Side-chain chemistry at the interface of a minibinder and a clan AA aspartic protease

A binder for this site on the clan AA aspartic protease from Chitinophagales faces a mixed surface, where acidic and basic side chains lie alongside hydrophobic patches and exposed backbone. Covering the nonpolar parts displaces water, and any polar group buried along the way needs a new partner. All structures and binding effects described here are computed, and none has been tested by experiment.

The target sequence is MGTIKAEIELVNPYDLVLQDEGKKKSEEVRKMKITALVDTGAYMLCINHSINKQLGLRHIGYQNAELGDGSVTTIEVVGPVTINFKNRNTACRALVLPGNAQPLLGSIPMEDLDVVLQPLKQTIDINPDHPIIAQTILK

The starting minibinder, of 88 residues, is MSLFERRRRRFLRKAGNLLFVYVLVYAKDVSEETAKKYAEKIEKAKSMDELLAIAAELAKEVLPDLPEEIRKKLEGALERIKRAVERQ

Computed backbone of the complex, before any changes:
């Protein structure tokens, strides 16, 4: 199977609420486009310290995480963060990997975005059975 | 897990995360212990009624003396979330 990468936009949802209430301008909403590695073995969205610093996400706490070498470490949990992918939108918590580690798109955000993988084509796309989704109450 | 159960779980996760944001955007000085406690409660909720009860508990704990203007905005946001989820 080949590597699948997803182009997603991350948005600080607290900034979105304040914008909706007229307390922040659209240019003040912290957001960034990233390339995440699709990782069906991961549960959560994984971002890195640099992305977290730029987005200014809320610290929630820590949890243990098993790394690729089987070791267990304590990793910061932040969020929620809004994810935009094509016409899909959701909000999820994220793990913060150290430094500038490769961001990962795990199974929970993929399920919530209602996407399908085509490993032989190395693609991720919206589920073709659900081409139109009702607007969410947060952007 | 059935397709129905997967869709319901997806909606509950999104609604729970949005409720977390709507309550906490108005809060100040929320401790890590409080944030973690309610994030875990929201993740384990099995119904929209449970999520709304958890959101009310969180708001009572972190927003005890809200200005009237902000309280009305929060109540409006929670009602919008409730209606959006009920349409699902």
């Amino acid at each position: 199977m080949g590597t699948i990468k997803a182009e997603i936009e991350l948005v600080n949802p607290y900034d979105l609420v304040l914008q909706d209430e007229g307390k922040k301008k659209s240019e003040e909403v912290r957001k960034m486009k990233i390339t995440a590695l699709v990782d069906t073995g991961a549960y959560m969205l994984c971002i890195n310290h640099s992305i977290n610093k730029q987005l200014g996400l809320r610290h929630i706490g820590y949890q243990n995480a098993e790394l690729g070498d089987g070791s267990v470490t304590t990793i910061e949990v932040v969020g929620p963060v809004t994810i935009n992918f094509k016409n899909r939108n959701t909000a999820c918590r994220a793990l913060v990997l150290p430094g500038n580690a490769q961001p990962l798109l795990g199974s929970i955000p993929m399920e919530d975005l209602d996407v399908v993988l085509q490993p032989l084509k190395q693609t991720i796309d919206i589920n073709p059975d659900h081409p139109i989704i009702a607007q969410t109450i947060l952007k | 897990m059935s397709l129905f159960e997967r869709r319901r779980r997806r909606f509950l996760r999104k609604a729970g995360n949005l409720l977390f944001v709507y309550v906490l955007v108005y809060a100040k000085d929320v401790s890590e212990e409080t944030a973690k406690k309610y994030a875990e409660k929201i993740e384990k909720a099995k119904s929209m009624d449970e999520l709304l009860a958890i959101a009310a508990e969180l708001a009572k704990e972190v927003l005890p003396d809200l200005p009237e203007e902000i309280r009305k905005k929060l109540e409006g946001a929670l009602e919008r979330i409730k209606r959006a989820v009920e349409r699902q």

The binder's first helix runs from the target's acidic Glu111, Asp112 and Asp114, past Ala91 and Pro80, to a largely nonpolar patch around Tyr14. Its second helix meets target residues 59 to 62 and Arg93. Each mutant is made from, and compared with, the best design so far.

Arg10Leu/Leu18Lys alters two residues of the first helix. Arg10 lies against the target's Asp112 and forms a salt bridge with Asp114, while Leu18 touches its Ala91 and Leu138. With these mutations, binding is predicted to weaken greatly. Both new residues only graze the target. Removing a charge from an acidic patch and adding one beside nonpolar groups could each be costly, and the starting design is kept.

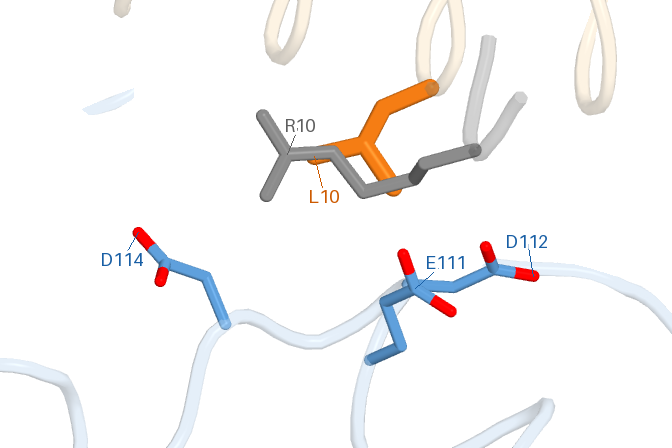
Arg10Leu beside the target's Glu111, Asp112 and Asp114, with the old side chain gray, the new one orange and target residues blue. Throughout, dashed lines are the polar contacts of just the one model drawn; a bond that most other predictions lack is treated as absent in the text.

Asn17Arg/Leu24Gly also falls in the first helix. Asn17 rests on the target's Pro80 and Ala91, hydrogen bonding to the latter's backbone, and Leu24 meets target Arg58 through packing and a backbone hydrogen bond. This mutant is expected to grip far less firmly. It cannot be placed reliably on the target. Arginine may be too large here, and glycine may loosen the helix.

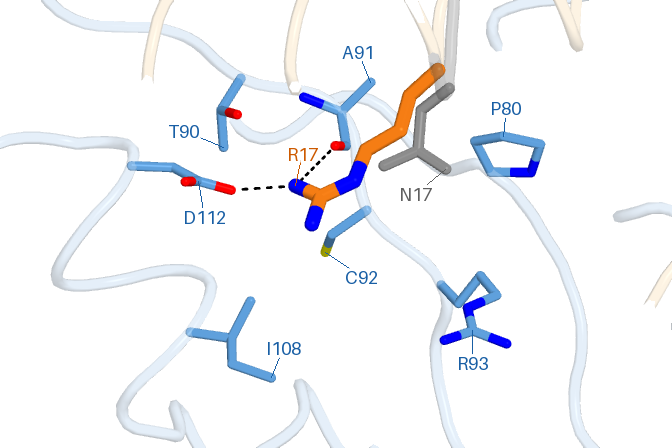
Asn17Arg with target residues including Pro80, Ala91 and Arg93.

In the second helix, Lys36Gln/Glu43Asp changes a lysine that skims the target's Ile60 and Tyr62 and a glutamate paired with its Arg93. The predicted comparison favors the mutant, which becomes the best design so far. Gln36 hydrogen bonds to the target's Tyr62 backbone, and Asp43 retains the salt bridge. The binder's Asn17 also gains a hydrogen bond to Arg93, and its Ala35 reaches Ile60. Together the mutations may seat this helix more closely.

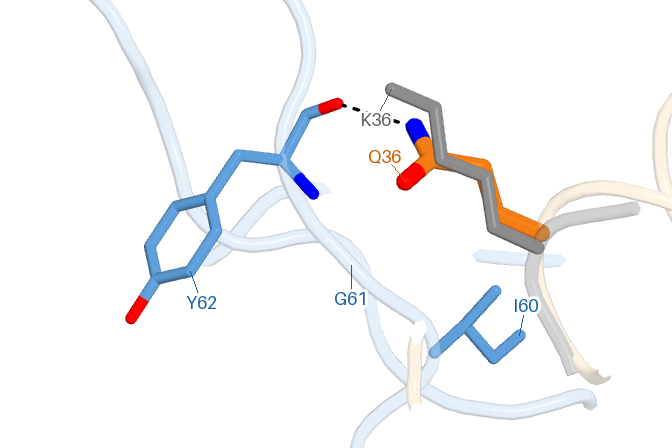
Lys36Gln beside the target's Ile60, Gly61 and Tyr62.

Lys82Val replaces a fourth-helix residue that has no lasting contact with the target. On this prediction, binding would be stronger, and the mutation is carried forward. Val82 makes no lasting contact either. The binder's Gln88 gains a hydrogen bond to the backbone of target Ala134, while its Lys73 leaves target Glu21, so any benefit is presumably indirect.

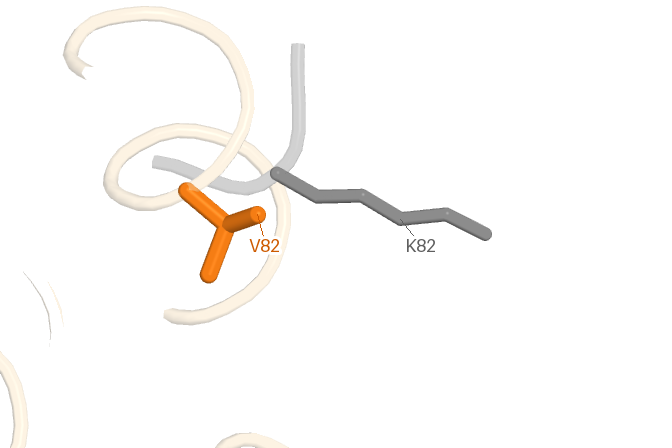
Lys82Val, with no target residue near enough to draw.

Ala55Gly concerns a third-helix residue that likewise makes no steady contact. When it is applied, modeled binding stays about the same. Glycine is no more engaged with the target, and Ala55 is retained.

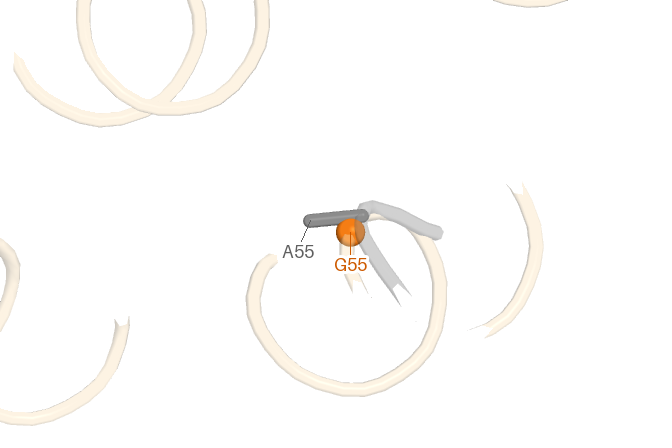
Ala55Gly, with no target residue within drawing range.

Lys14Asn shortens a first-helix residue that now lies against the target's Thr90 and hydrogen bonds to both the backbone and side chain of Asn89. The resulting binder is predicted to hold less firmly and is set aside. Asn14 bonds instead to the target's Thr90 and Ala91 backbone. These bonds apparently cannot replace the reach or positive charge of lysine.

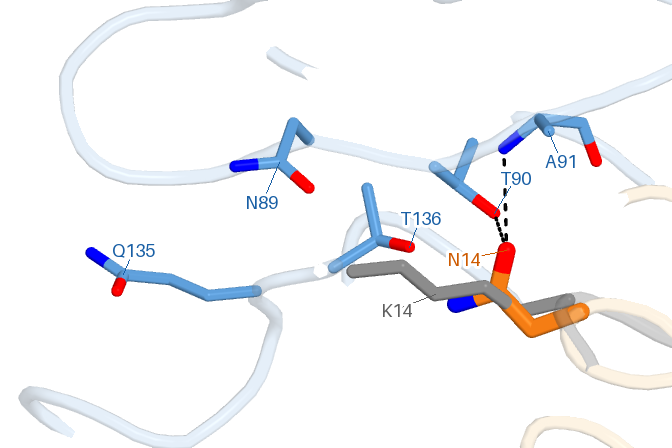
Lys14Asn with the target's Asn89, Thr90 and Ala91.

Arg9Leu/Lys14Val replaces the same lysine together with a first-helix arginine that pairs with target Glu111. The computed result is worse than for the best design so far. Leu9 has no steady partner, Val14 touches target Asp112, and the binder's Arg6 and Arg10 lose packing against Glu111 and Asp114. Nonpolar side chains probably suit this acidic region poorly.

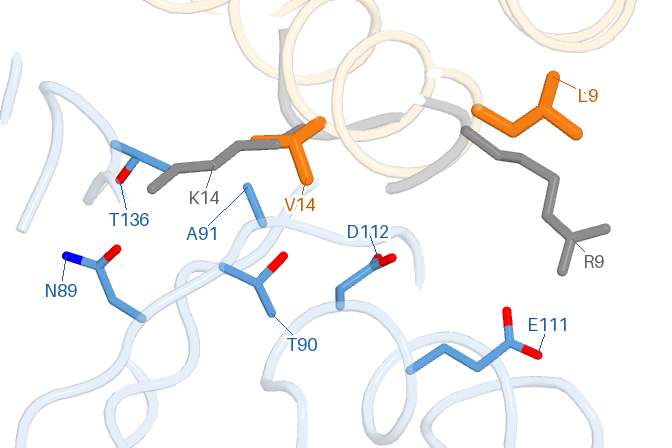
Lys14Val and Arg9Leu near target residues including Asn89, Thr90, Glu111 and Asp112.

Arg9Gln/Leu24Phe/Val85Leu changes the binder residues that meet target Glu111 and Arg58, plus a fourth-helix valine without steady contacts. Binding is predicted to be much weaker. Gln9 and Leu85 do not engage the target, and Phe24 touches Arg58 without the backbone hydrogen bond. The loss of polar links at two distant points may explain the decline.

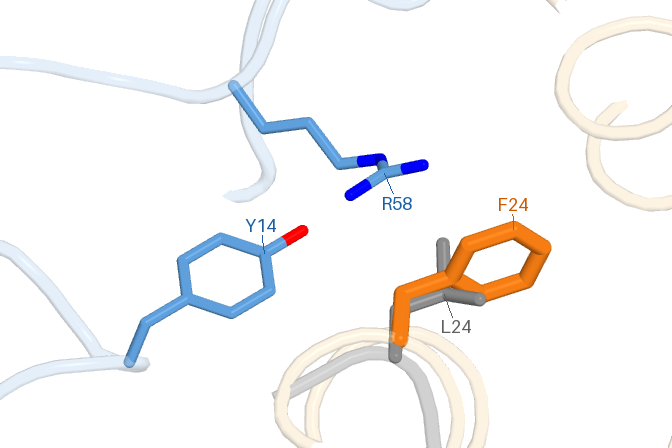
Leu24Phe beside the target's Tyr14 and Arg58.

Leu3Glu/Tyr22Arg/Ala35Lys spans the first two helices. Leu3 has no steady contact, Tyr22 rests on target Val17, and Ala35 on target Ile60. With these mutations, binding should strengthen according to the model, making this the best design so far. Glu3 hydrogen bonds to the target's His130, Arg22 keeps Val17 while pairing with Glu21, and Lys35 keeps Ile60 while bonding to the His59 backbone. Long charged side chains can pack with their stems and bond with their tips, which may outweigh a few contacts lost elsewhere, although no single mutation can be credited.

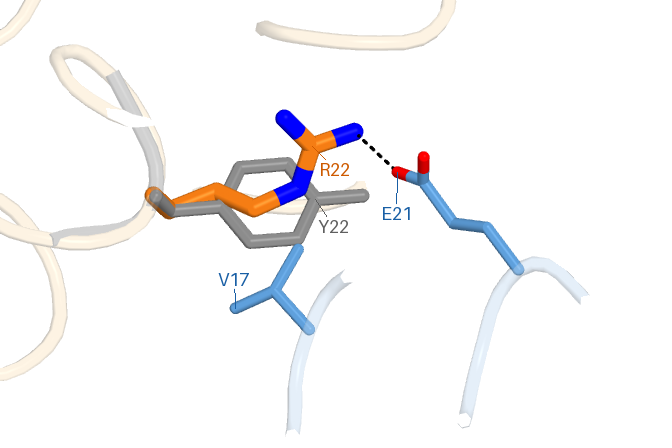
Tyr22Arg beside the target's Val17 and Glu21.

Arg13Tyr/Glu32Gln/Lys35Ile involves the same two helices. Arg13 touches target Ile108 and forms salt bridges with Glu111 and Asp112, while Glu32 and Lys35 both hydrogen bond to target His59. This mutant is expected to grip less firmly and is not kept. Tyr13 contacts the target's Cys92, Ile108 and Arg93 backbone, Gln32 bonds to the Ile60 backbone, and Ile35 lies against Arg58 and Ile60. These contacts seem not to repay the lost salt bridges, which include that of binder Arg10 with Asp114.

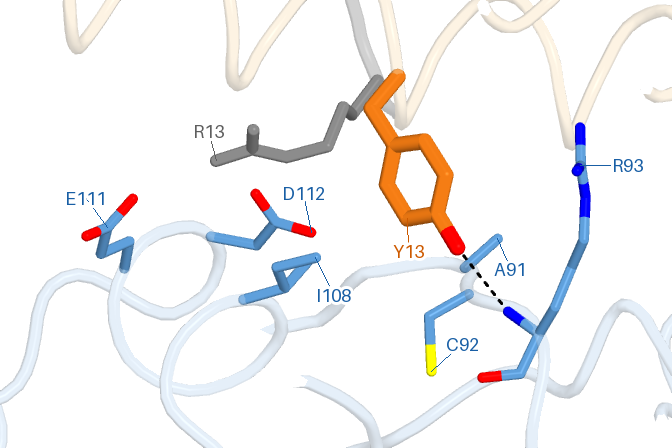
Arg13Tyr among target residues including Cys92, Arg93, Ile108, Glu111 and Asp112.

Arg13Glu, applied alone, reverses the charge facing the target's Glu111 and Asp112. The prediction is far worse than for the best design so far. Glu13 finds no stable partner, and the binder shifts position. Repulsion between carboxylates, added to the loss of two salt bridges, is the likely cause.

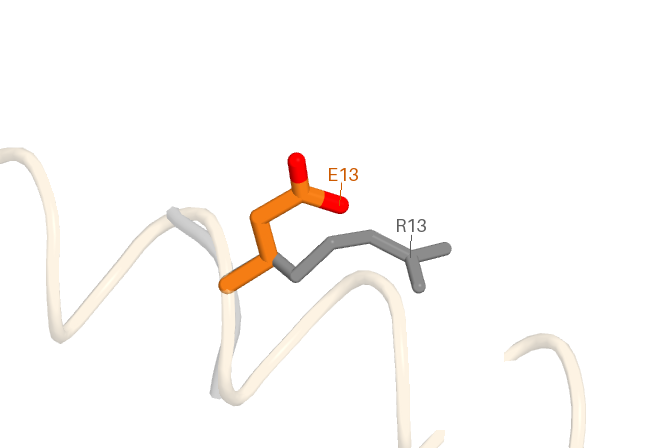
Arg13Glu, with the old binder laid onto the new pose and no target residue close enough to draw.

Arg13Met/Tyr26Glu changes that arginine and a loop tyrosine that lies against the target's Leu18, Glu21 and Lys23, hydrogen bonding to the last two. On this prediction, binding would be far weaker. No dependable arrangement of the complex emerges. Methionine cannot form salt bridges, and glutamate may be repelled by Glu21 while offering no ring for packing.

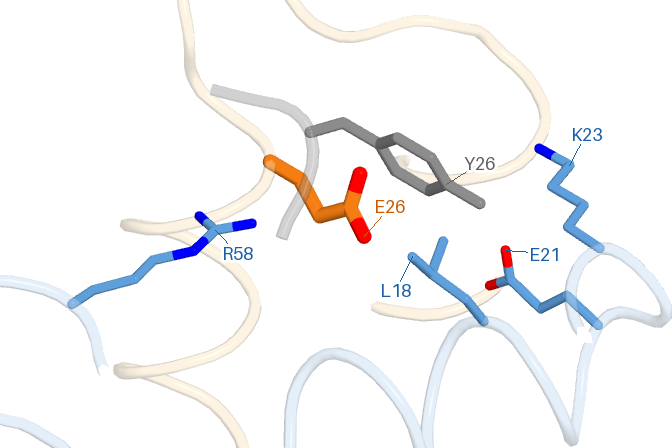
Tyr26Glu, with the mutant laid onto the earlier design's pose, near the target's Leu18, Glu21, Lys23 and Arg58.

Arg87Tyr replaces a fourth-helix residue that brushes the target's Ala134 and Thr136. When it is applied, predicted binding persists essentially unchanged. Tyr87 makes no steady contact, suggesting that this position contributes little, and Arg87 stays.

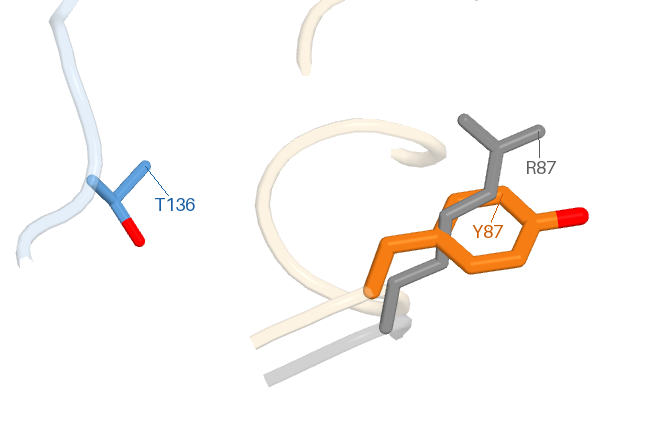
Arg87Tyr near the target's Thr136.

Asn17Glu/Leu24Gly alters the asparagine that bonds to the target's Ala91 backbone and Arg93, and the leucine whose backbone bonds to Arg58. The mutant is expected to hold far less firmly. Its position on the target is unresolved. Glutamate lacks asparagine's hydrogen bond donor, but both mutants at position 17 also carry Gly24, so the glycine could be responsible.

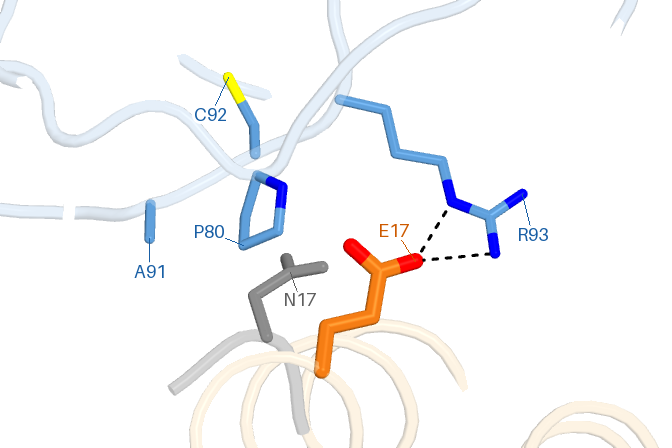
Asn17Glu with the target's Pro80, Ala91, Cys92 and Arg93.

Leu18Phe/Val25Ala/Ala84Glu affects the first and fourth helices. Leu18 touches target Ala91, Val25 covers the target's Tyr14, Val17 and Leu18, and Ala84 grazes its Thr136. The computed comparison goes heavily against the mutant. Without a trustworthy model of the complex, crowding by phenylalanine and poor coverage by alanine remain only possible explanations.

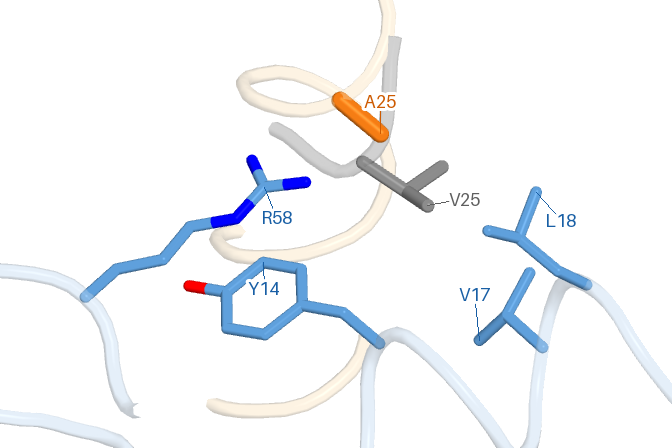
Val25Ala, with the mutant laid onto the earlier design's pose, beside the target's Tyr14, Val17, Leu18 and Arg58.

Arg10Glu/Leu24Ile changes the first-helix residues that meet target Asp114 and Arg58. Predicted binding is much weaker. Again no reliable placement is found. Glu10 would face two aspartates, and the branching of isoleucine may disturb the end of the helix.

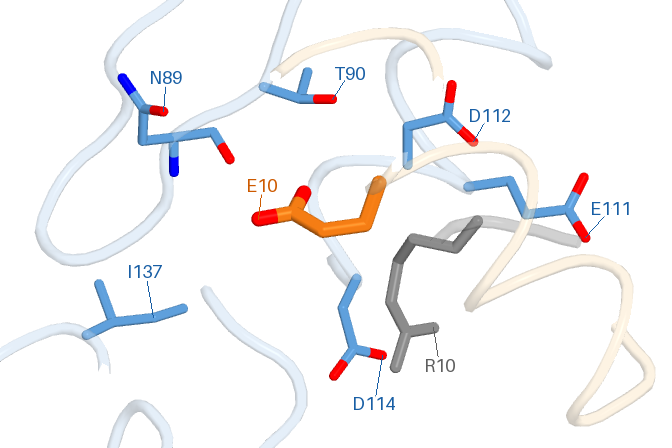
Arg10Glu, with the mutant laid onto the earlier design's pose, near target residues including Glu111, Asp112 and Asp114.

The best design overall carries Leu3Glu/Tyr22Arg/Ala35Lys/Lys36Gln/Glu43Asp/Lys82Val. It is predicted to bind far better than the starting design, with a confidently modeled interface.

Its sequence is MSEFERRRRRFLRKAGNLLFVRVLVYAKDVSEETKQKYAEKIDKAKSMDELLAIAAELAKEVLPDLPEEIRKKLEGALERIVRAVERQ

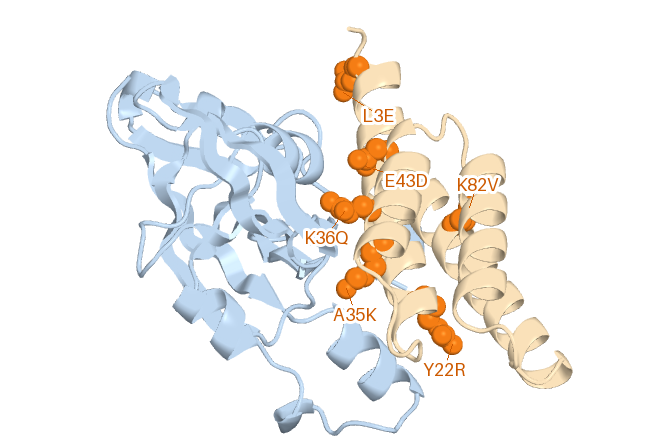
The final complex, with the target pale blue, the binder pale orange and side chains that differ from the start as orange spheres.

The predictions favor a first helix that presents arginines at positions 9, 10 and 13 to the target's Glu111, Asp112 and Asp114, with lysine at 14 reaching Asn89. Single mutations support Arg13 and Lys14 directly, whereas the evidence for other interface positions comes from combinations or modeled contacts. The middle of the helix appears to need a compact amide at 17 for the target's Ala91 and Arg93, and nonpolar residues at 18, 20, 21 and 25 for its Ala91, Pro80 and the Tyr14 patch.

Around this core, the favored binder offers Glu3 to the target's His130, Arg22 and Tyr26 to Glu21, Glu32, Lys35 and Gln36 to residues 59 to 62, and Asp43 to Arg93. Valine at 82 is also preferred, for reasons the contacts leave unclear. The predictions argue against acidic or neutral replacements for the binder's Arg9, Arg10, Arg13 and Lys14, and they counsel caution at Leu24, where every replacement tried belongs to a mutant that fares far worse.